# Reading an antibody interface with diphthamide biosynthesis protein 3

This site on diphthamide biosynthesis protein 3 poses a mixed chemical problem. Loops rich in proline, cysteine and serine offer small side chains and backbone groups, while charged residues lie around them. An antibody Fv has to fit that surface closely while compensating for the water it strips from polar atoms.

Target sequence: MAVFHDEVEIEDFEYDAESGTYSYPCPCGDRFLITREDLENGEEVATCPSCSLILRVIYDQEQFMRDEVIAEPVANKELVKC

Starting Fv: VH: QVQLQESGPGLVKPSETLSLTCTVSGFIDSSSIFHWVRQAPGKGLEWLGVISWKGRAYYNTPFTSRLTISVDTSKNQFSLKLSSVTAADTAVYYCARVEVNYEVHWGQGTLVTVSS VL: EIVLTQSPDFQSVTPKEKVTITCRASQSVGSSLHWYQQKPDQSPKLLIKHASTLESGIPSRFSGSGSGTDFTLTINSLEAEDAATYYCQQTYSLGQTFGQGTKLEIK

Backbone model:
């Protein structure tokens, strides 16, 4: 369905620790973006805020994997405190 | 500040390969994306393709079989080769550097004429 | 391919008057549309980026508006040096395209 502009190793992205965002230059003059949280959730698509291009991110998903917290009212209070 | 300069032969014979070089003043880094654009005499602007400093290129669809864009970071240059040219490829060729926040720098342009 | 259609193709304008040039995209380009000015034998000069952001060093009489498919470049009080050809460009798709151009001349 979607056609990737390119496939890029996460090590080639620039990382901003304050925002938790990885970025890579886009042909349109903006940057493809993907967050550390996105990578931890198994996302592999970086998108550009200014254009329709997408980039497939090559990375070790196990290195970024984290458990999902299923939000339930009562259990959520206890899990969020972690 | 940032300057770009196109160079190459101004006359190319039909069926041969058009070769151009863009020399960039300053350092080429990961924040820069480089484009080739052309303009036939009396006509509008036509986007040809793009390359990053790491050599990842993408070409406008009509040119994918004839166009090669490459970069040589040791010489601060990127190049265009267009094979099997015809009179329709006669144009002014521009190189351009695009930086973050869509800061664009254009070369002065060089005319290439395809003629016997 | 995203086709950009400018209107008008040509306009002869009296100094100090307001000029409006339109650019219509064949499909939405969001705000990834830019305006260039080009004078004879010169490289294109960026005026407006991302539909409405004035490029540094460009006189404030230039402005841009629109999003999606319909965009407008406005010159609020035309100066003699504004005689040029104007192009819109979309960078929304990887296959970037330019409009066919609008030539302005001074009466």
């Amino acid at each position: 369905m979607a056609v990737f502009h390119d496939e890029v190793e996460i090590e080639d992205f620039e990382y901003d620790a304050e925002s938790g965002t990885y970025s890579y230059p886009c042909p349109c003059g903006d940057r493809f973006l993907i967050t550390r949280e996105d990578l931890e959730n198994g996302e592999e698509v970086a998108t550009c805020p200014s254009c329709s291009l997408i980039l497939r991110v090559i990375y070790d998903q196990e290195q970024f994997m984290r458990d999902e917290v299923i939000a339930e009212p009562v259990a959520n209070k206890e899990l969020v405190k972690c | 500040q940032v300057q770009l300069q196109e160079s190459g032969p101004g006359l190319v014979k039909p069926s041969e390969t058009l070769s151009l070089t863009c020399t960039v003043s300053g350092f080429i880094d990961s924040s820069s994306i480089f484009h080739w654009v052309r303009q036939a005499p009396g006509k509008g602007l036509e986007w040809l393709g793009v390359i990053s400093w790491k050599g990842r290129a993408y070409y406008n669809t009509p040119f994918t079989s004839r166009l090669t864009i490459s970069v040589d970071t040791s010489k601060n240059q990127f190049s265009l080769k267009l094979s099997s040219v015809t009179a329709a490829d006669t144009a002014v060729y521009y190189c351009a550097r695009v930086e973050v926040n869509y800061e664009v720098h254009w070369g002065q342009g060089t005319l290439v004429t395809v003629s016997s | 391919e995203i086709v950009l259609t400018q209107s008008p193709d040509f306009q002869s304008v009296t100094p100090k008057e307001k000029v409006t040039i339109t650019c219509r995209a064949s499909q939405s380009v969001g705000s990834s549309l830019h305006w260039y000015q080009q004078k004879p034998d010169q490289s294109p000069k960026l005026l407006i980026k991302h539909a409405s952001t004035l490029e540094s060093g460009i006189p404030s009489r230039f402005s841009g508006s629109g999003s999606g498919t319909d965009f407008t470049l406005t010159i609020n009080s035309l100066e003699a040096e504004d005689a040029a050809t104007y192009y819109c460009q979309q960078t929304y798709s990887l296959g970037q395209t330019f409009g066919q151009g609008t030539k302005l001349e001074i009466k």

All structures and binding outcomes here come from evaluating computed models, and none is measured. H: and L: mark the antibody's heavy and light chains, each numbered sequentially. Residues without a prefix belong to the target, so H5 is a target histidine. Each mutant is built on and compared with the current lead, initially the starting Fv.

## H:S32Y

Predicted binding for H:S32Y shows a loss relative to the current lead. This CDR-H1 serine has no steady contact with the target, and the mutant cannot be placed reliably. Tyrosine adds considerable bulk, but the contacts do not explain the loss. The lead is unchanged.

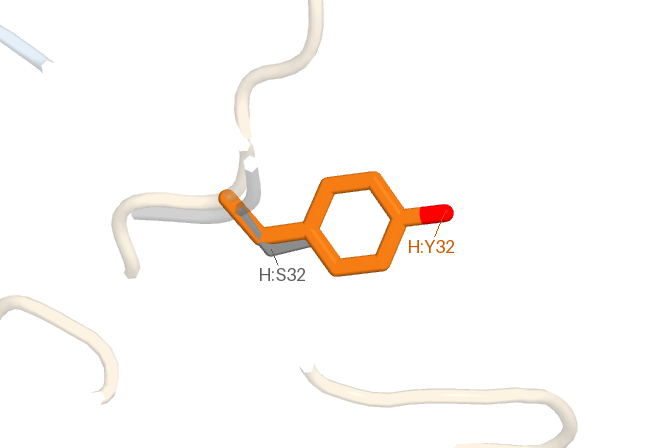
H:S32Y overlaid on the earlier pose, with the old side chain gray and the new one orange; target residues, blue in these close-ups, are too distant to appear here. Only one of the repeated predictions is pictured each time, with dashes for its possible hydrogen bonds; some don't hold up in repeat predictions, and the text doesn't count them.

## H:R56I

In simulations of the complex, H:R56I is predicted to bind less favorably than the current lead. The CDR-H2 arginine lies against D6 and forms a salt bridge with it. The mutant's geometry is uncertain, but a short, uncharged isoleucine cannot replace that ion pair, which probably accounts for the loss. Arginine stays.

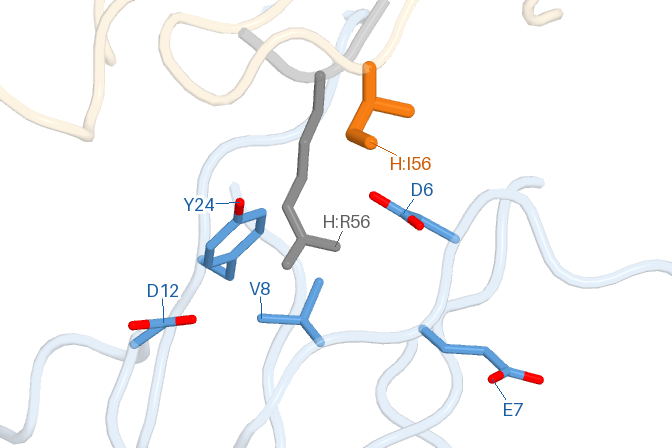
H:R56I with target residues D6, E7, V8, D12 and Y24.

## H:S52N + H:N101D + H:Y102R + L:L94G

Introduce H:S52N + H:N101D + H:Y102R + L:L94G and you get a decline in predicted binding. In the lead, H:S52 has no consistent partner, H:N101 grazes G29, and H:Y102 grazes C28 and G29. L:L94 in CDR-L3 is more involved, nestling against H5, P27 and L53.

No dependable arrangement emerges for the mutant. Removing the leucine's nonpolar surface is a plausible cause, although its effect cannot be separated from the other mutations, including the new charges in CDR-H3. The set is dropped.

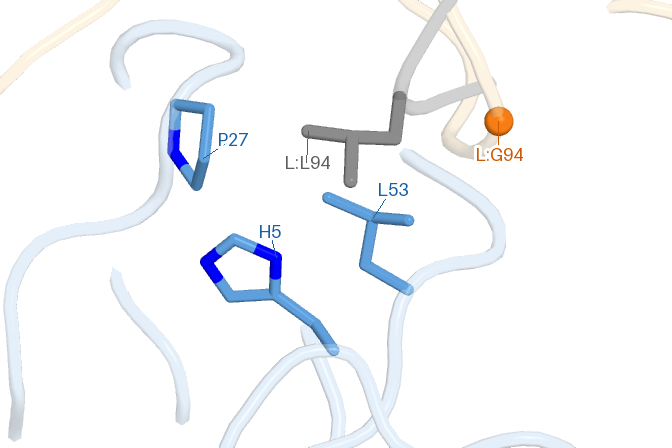
L:L94G overlaid on the earlier pose, with target residues H5, P27 and L53.

## L:S32N

Checked in silico, L:S32N looks like a downgrade in predicted binding. The CDR-L1 serine hydrogen-bonds to the backbone of S50, and the model does not settle on a placement with asparagine. Asparagine can also form hydrogen bonds, but its longer reach may not suit a backbone partner already within range of a serine hydroxyl. Serine is retained.

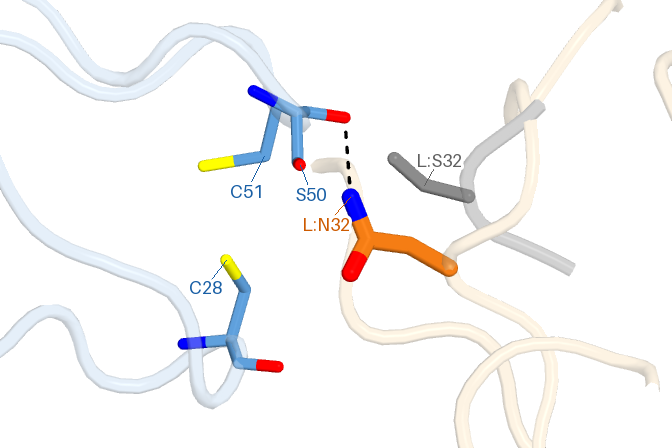
L:S32N with target residues C28, S50 and C51.

## H:K54R

For H:K54R, the computed result is a loss of binding relative to the current lead. The CDR-H2 lysine makes a salt bridge with D12, while the arginine's contacts are unresolved. Since the positive charge survives, the difficulty may be shape: a broad, flat guanidinium group need not fit where a compact ammonium group does. Lysine stays.

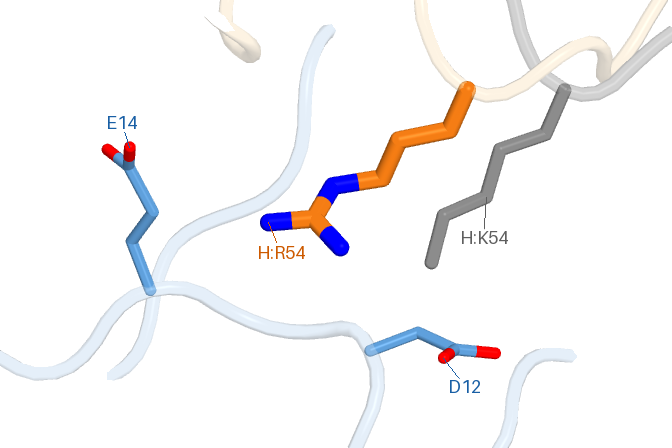
H:K54R with target residues D12 and E14.

## H:S30F + H:I33K + H:Y58T + L:Y92K

The H:S30F + H:I33K + H:Y58T + L:Y92K mutant is predicted to bind less favorably than the current lead. Beforehand, H:S30 only brushes P25, H:Y58 has no stable contact, and H:I33 rests on P25 and C26. L:Y92 lies against C51 and S52, with its backbone hydrogen-bonded to S52.

The mutant yields no trustworthy complex. Putting lysines at closely fitted positions could carry a desolvation cost, but no individual mutation can be blamed. None is kept.

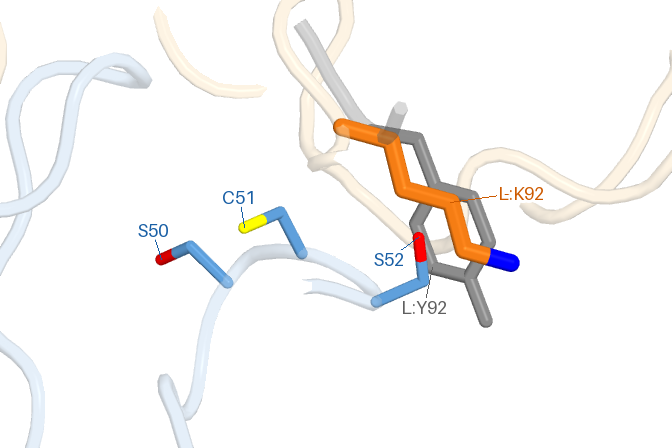
L:Y92K overlaid on the earlier pose, with target residues S50, C51 and S52.

## H:I33T

Introduce H:I33T and predicted binding improves. Isoleucine at this CDR-H1 position contacts P25 and C26, whereas threonine sits against P25 and P27. Threonine keeps the branched shape but is smaller and more polar, which may let the loop settle better against the prolines.

The new model also has hydrogen bonds from H:S30 to R31, H:S52 to Y24, and H:N101 and H:Y102 to G29, all from residues that previously made little or no contact. This mutant becomes the current lead.

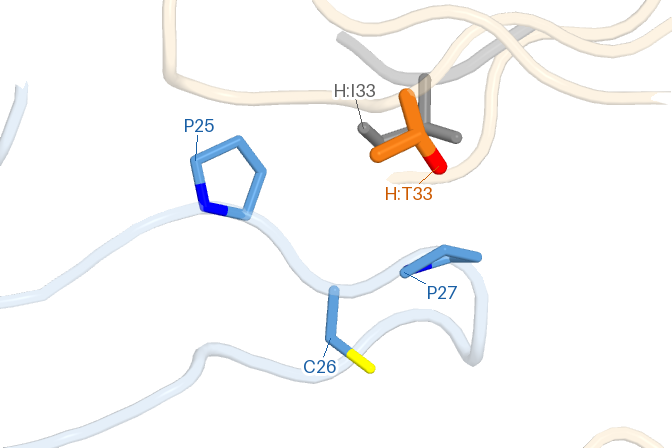
H:I33T with target residues P25, C26 and P27.

## H:S30F + H:S52N + H:N101L + H:Y102D

Checked computationally, H:S30F + H:S52N + H:N101L + H:Y102D looks like a major downgrade in predicted binding. Every replaced residue makes a hydrogen bond in the lead: H:S30 through its backbone to R31, H:S52 to Y24, and H:N101 and H:Y102 backbone to backbone with G29.

The mutant's binding mode is unclear. Side chains influence loop conformation, so these mutations may disturb even the backbone bonds, though their separate effects are unknown. The lead stands.

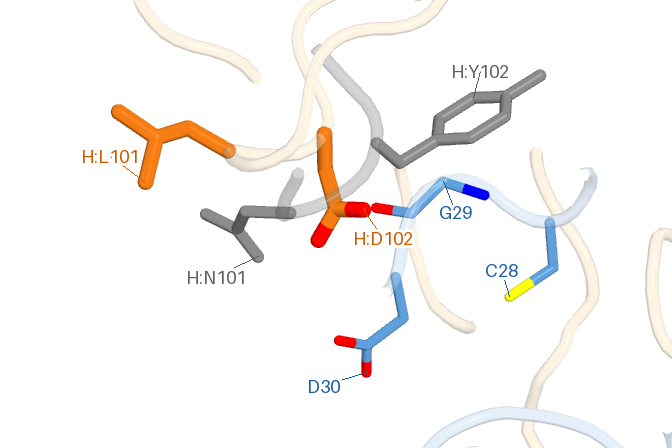
H:Y102D and H:N101L overlaid on the earlier pose, with target residues C28, G29 and D30.

## H:W53Y

Predicted binding for H:W53Y comes out about level with the current lead. The CDR-H2 tryptophan makes only glancing contact with D12, Y24 and P25. Tyrosine rests against Y24 and hydrogen-bonds to the backbone of D12. That bond may merely repay the cost of taking the hydroxyl out of water, so an added contact need not mean a gain. Tryptophan remains.

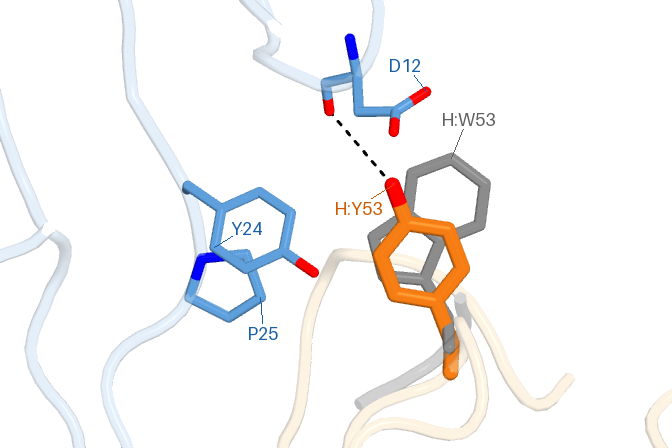
H:W53Y with target residues D12, Y24 and P25.

## L:Y92R

From the simulations, L:Y92R is expected to bind far less favorably than the current lead. Tyrosine covers C51 and S52 while its backbone bonds to S52, and no reliable pose is found with arginine. The aromatic ring probably supplies a flat contact surface and helps position that backbone, a job a flexible, charged side chain would do poorly. Tyrosine stays.

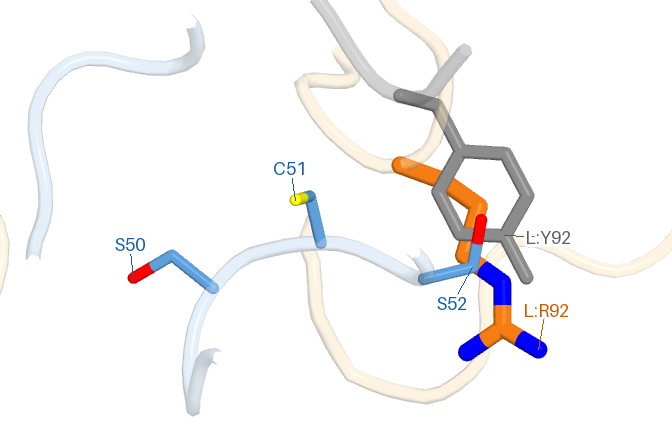
L:Y92R with target residues S50, C51 and S52.

## H:K54N

Put in H:K54N and you get weaker predicted binding. In this lead, lysine both lies along D12 and forms a salt bridge with it. Asparagine's placement is uncertain, but it is shorter and neutral. Together with the arginine result, this suggests that both charge and shape matter here, and lysine is kept.

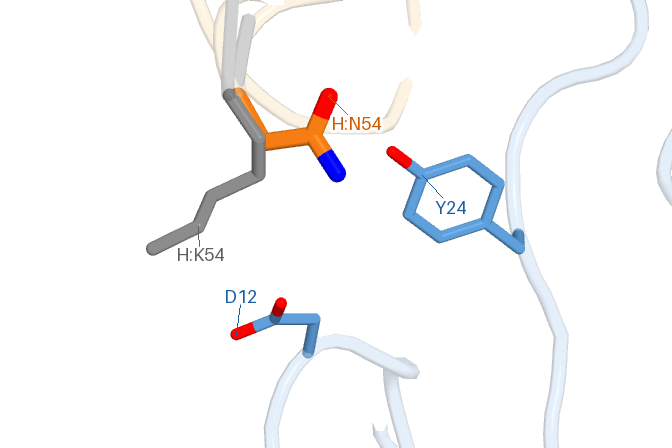
H:K54N overlaid on the earlier pose, with target residues D12 and Y24.

## H:Y58A

Checked in silico, H:Y58A looks like an upgrade in predicted binding. Tyrosine and alanine at this CDR-H2 position both just skim the target's H5, so the contacts do not explain the gain. Removing a large peripheral ring might give neighboring residues room to adjust. The mutation joins H:I33T in the current lead.

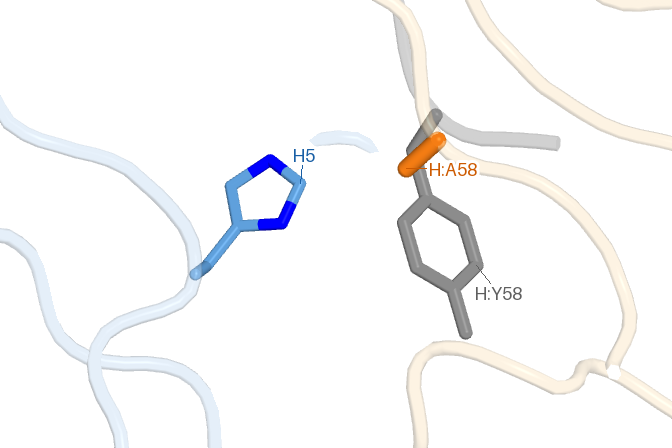
H:Y58A with target residue H5.

## H:S32Y + H:S52N + H:V100N + L:G95P

For H:S32Y + H:S52N + H:V100N + L:G95P, the result is a large predicted gain in binding over the current lead. H:S52, by now only lightly touching Y24, gives way to an asparagine that hydrogen-bonds to it. In CDR-H3, H:V100 grazes G29 and R31, whereas H:N100 lies against R31.

H:Y32 brushes P25 as the serine does, and neither L:G95 nor L:P95 has a steady target contact, although proline could stiffen CDR-L3. Elsewhere, H:R56 loses its close packing with D6 but keeps the salt bridge.

The asparagines may suit their polar neighbors better, but the credit belongs to the whole set, which is carried forward. H:S32Y loses on its own in the starting Fv and H:S52N appears in losing combinations, so their effects may depend on context or be outweighed by their companions.

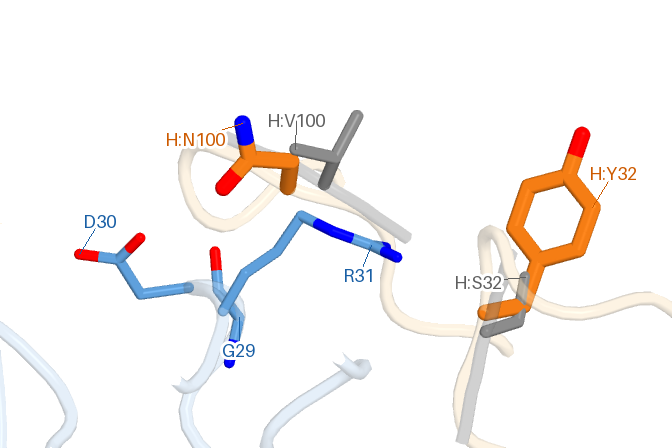
H:V100N and H:S32Y with target residues G29, D30 and R31.

## H:S30V

In the modelled complex, H:S30V is predicted to bind far less favorably than the current lead. This CDR-H1 serine hydrogen-bonds to R31 through its backbone, and the valine mutant has no well-defined pose. Valine has the same backbone groups, so its branched, nonpolar side chain may instead crowd the site or change the loop's shape. Serine is retained.

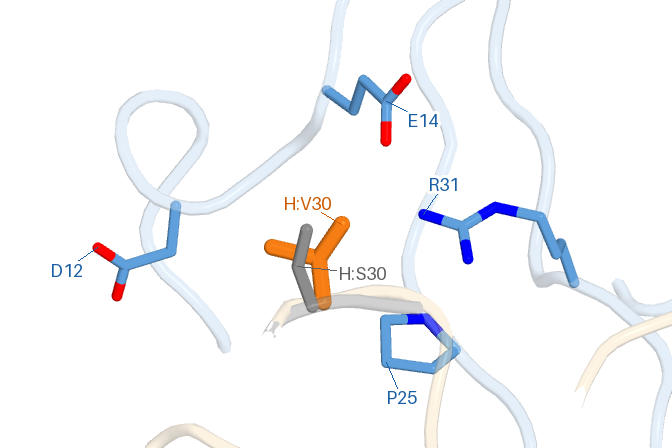
H:S30V overlaid on the earlier pose, with target residues D12, E14, P25 and R31.

## H:F34W + H:W53Y + H:K54R + L:L94G

Introduce H:F34W + H:W53Y + H:K54R + L:L94G and predicted binding falls steeply. H:F34 has no regular target contact, but H:W53 now rests on Y24 and P25, H:K54 pairs with D12, and L:L94 fits against P27 and L53.

The new contacts cannot be assigned with confidence. In earlier leads, H:W53Y alone is neutral and H:K54R alone is unfavorable. The arginine and the missing leucine are therefore reasonable suspects, without excluding the others. The set is dropped.

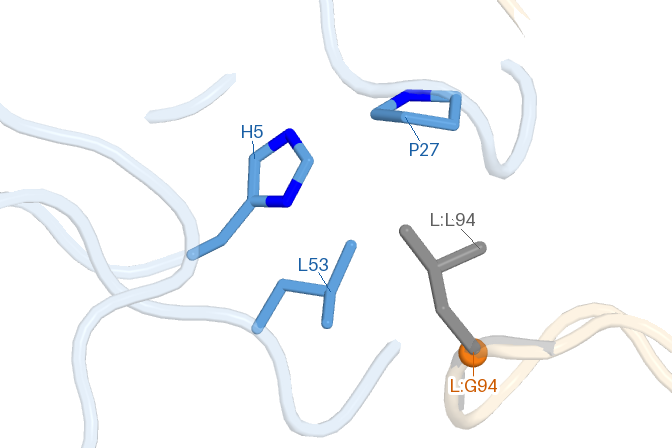
L:L94G overlaid on the earlier pose, with target residues H5, P27 and L53.

## L:L94Q

Checked in silico, L:L94Q looks like a large downgrade in predicted binding. Leucine meets the nonpolar side chains of P27 and L53, while glutamine gives no convincing placement. Glutamine is broadly similar in size, so its polar amide is the likely mismatch. A need for hydrophobic contact here would also fit the losing combinations containing L:L94G. Leucine stays.

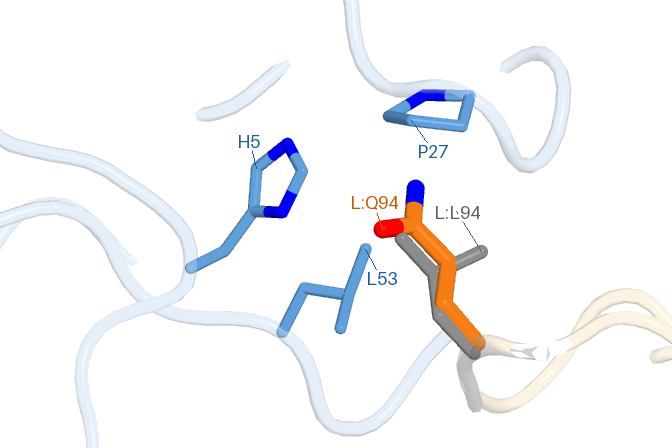
L:L94Q overlaid on the earlier pose, with target residues H5, P27 and L53.

## The resulting Fv

The best design overall carries H:S32Y + H:I33T + H:S52N + H:Y58A + H:V100N + L:G95P. It is predicted to bind far better than the starting Fv, and its interface is modelled with confidence.

Final sequence: VH: QVQLQESGPGLVKPSETLSLTCTVSGFIDSSYTFHWVRQAPGKGLEWLGVINWKGRAAYNTPFTSRLTISVDTSKNQFSLKLSSVTAADTAVYYCARVENNYEVHWGQGTLVTVSS VL: EIVLTQSPDFQSVTPKEKVTITCRASQSVGSSLHWYQQKPDQSPKLLIKHASTLESGIPSRFSGSGSGTDFTLTINSLEAEDAATYYCQQTYSLPQTFGQGTKLEIK

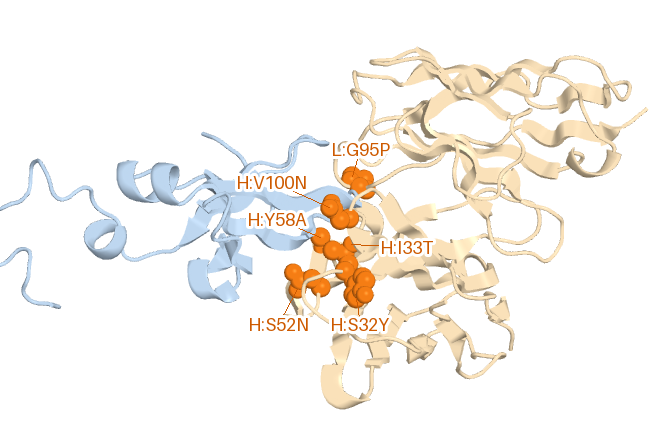
The whole final complex, with the target pale blue, the binder pale orange and the side chains that differ from the start as orange spheres.

## What this target wants from a binder

The predictions favor a close fit around P25, P27 and C28, supplied by H:T33, H:H35, H:V50 and L:T91. Threonine is preferred to isoleucine at H:33. Nearby, the models favor hydrophobic leucine at L:94 against P27 and L53, and tyrosine at L:92 over C51 and S52. H:53 accepts either tryptophan or tyrosine beside Y24 in the background where they are compared directly.

Hydrogen bonds to the target's backbone surround this center: L:Q96 to P27, H:N101 and H:Y102 to G29, L:S32 to S50, and L:Y92 to S52. Small serines are favored at L:32 and at H:30, whose own backbone meets R31. The acidic residues are best served by H:K54 opposite D12 and H:R56 opposite D6. Asparagines at H:52 and H:100 are favored as part of a set with H:Y32 and L:P95, and alanine is preferred to tyrosine at peripheral H:58.

The predictions argue against removing either salt bridge, treating arginine as interchangeable with lysine at H:54, enlarging H:S30 or L:S32, putting a positive charge at L:92, or giving up the nonpolar side chain at L:94.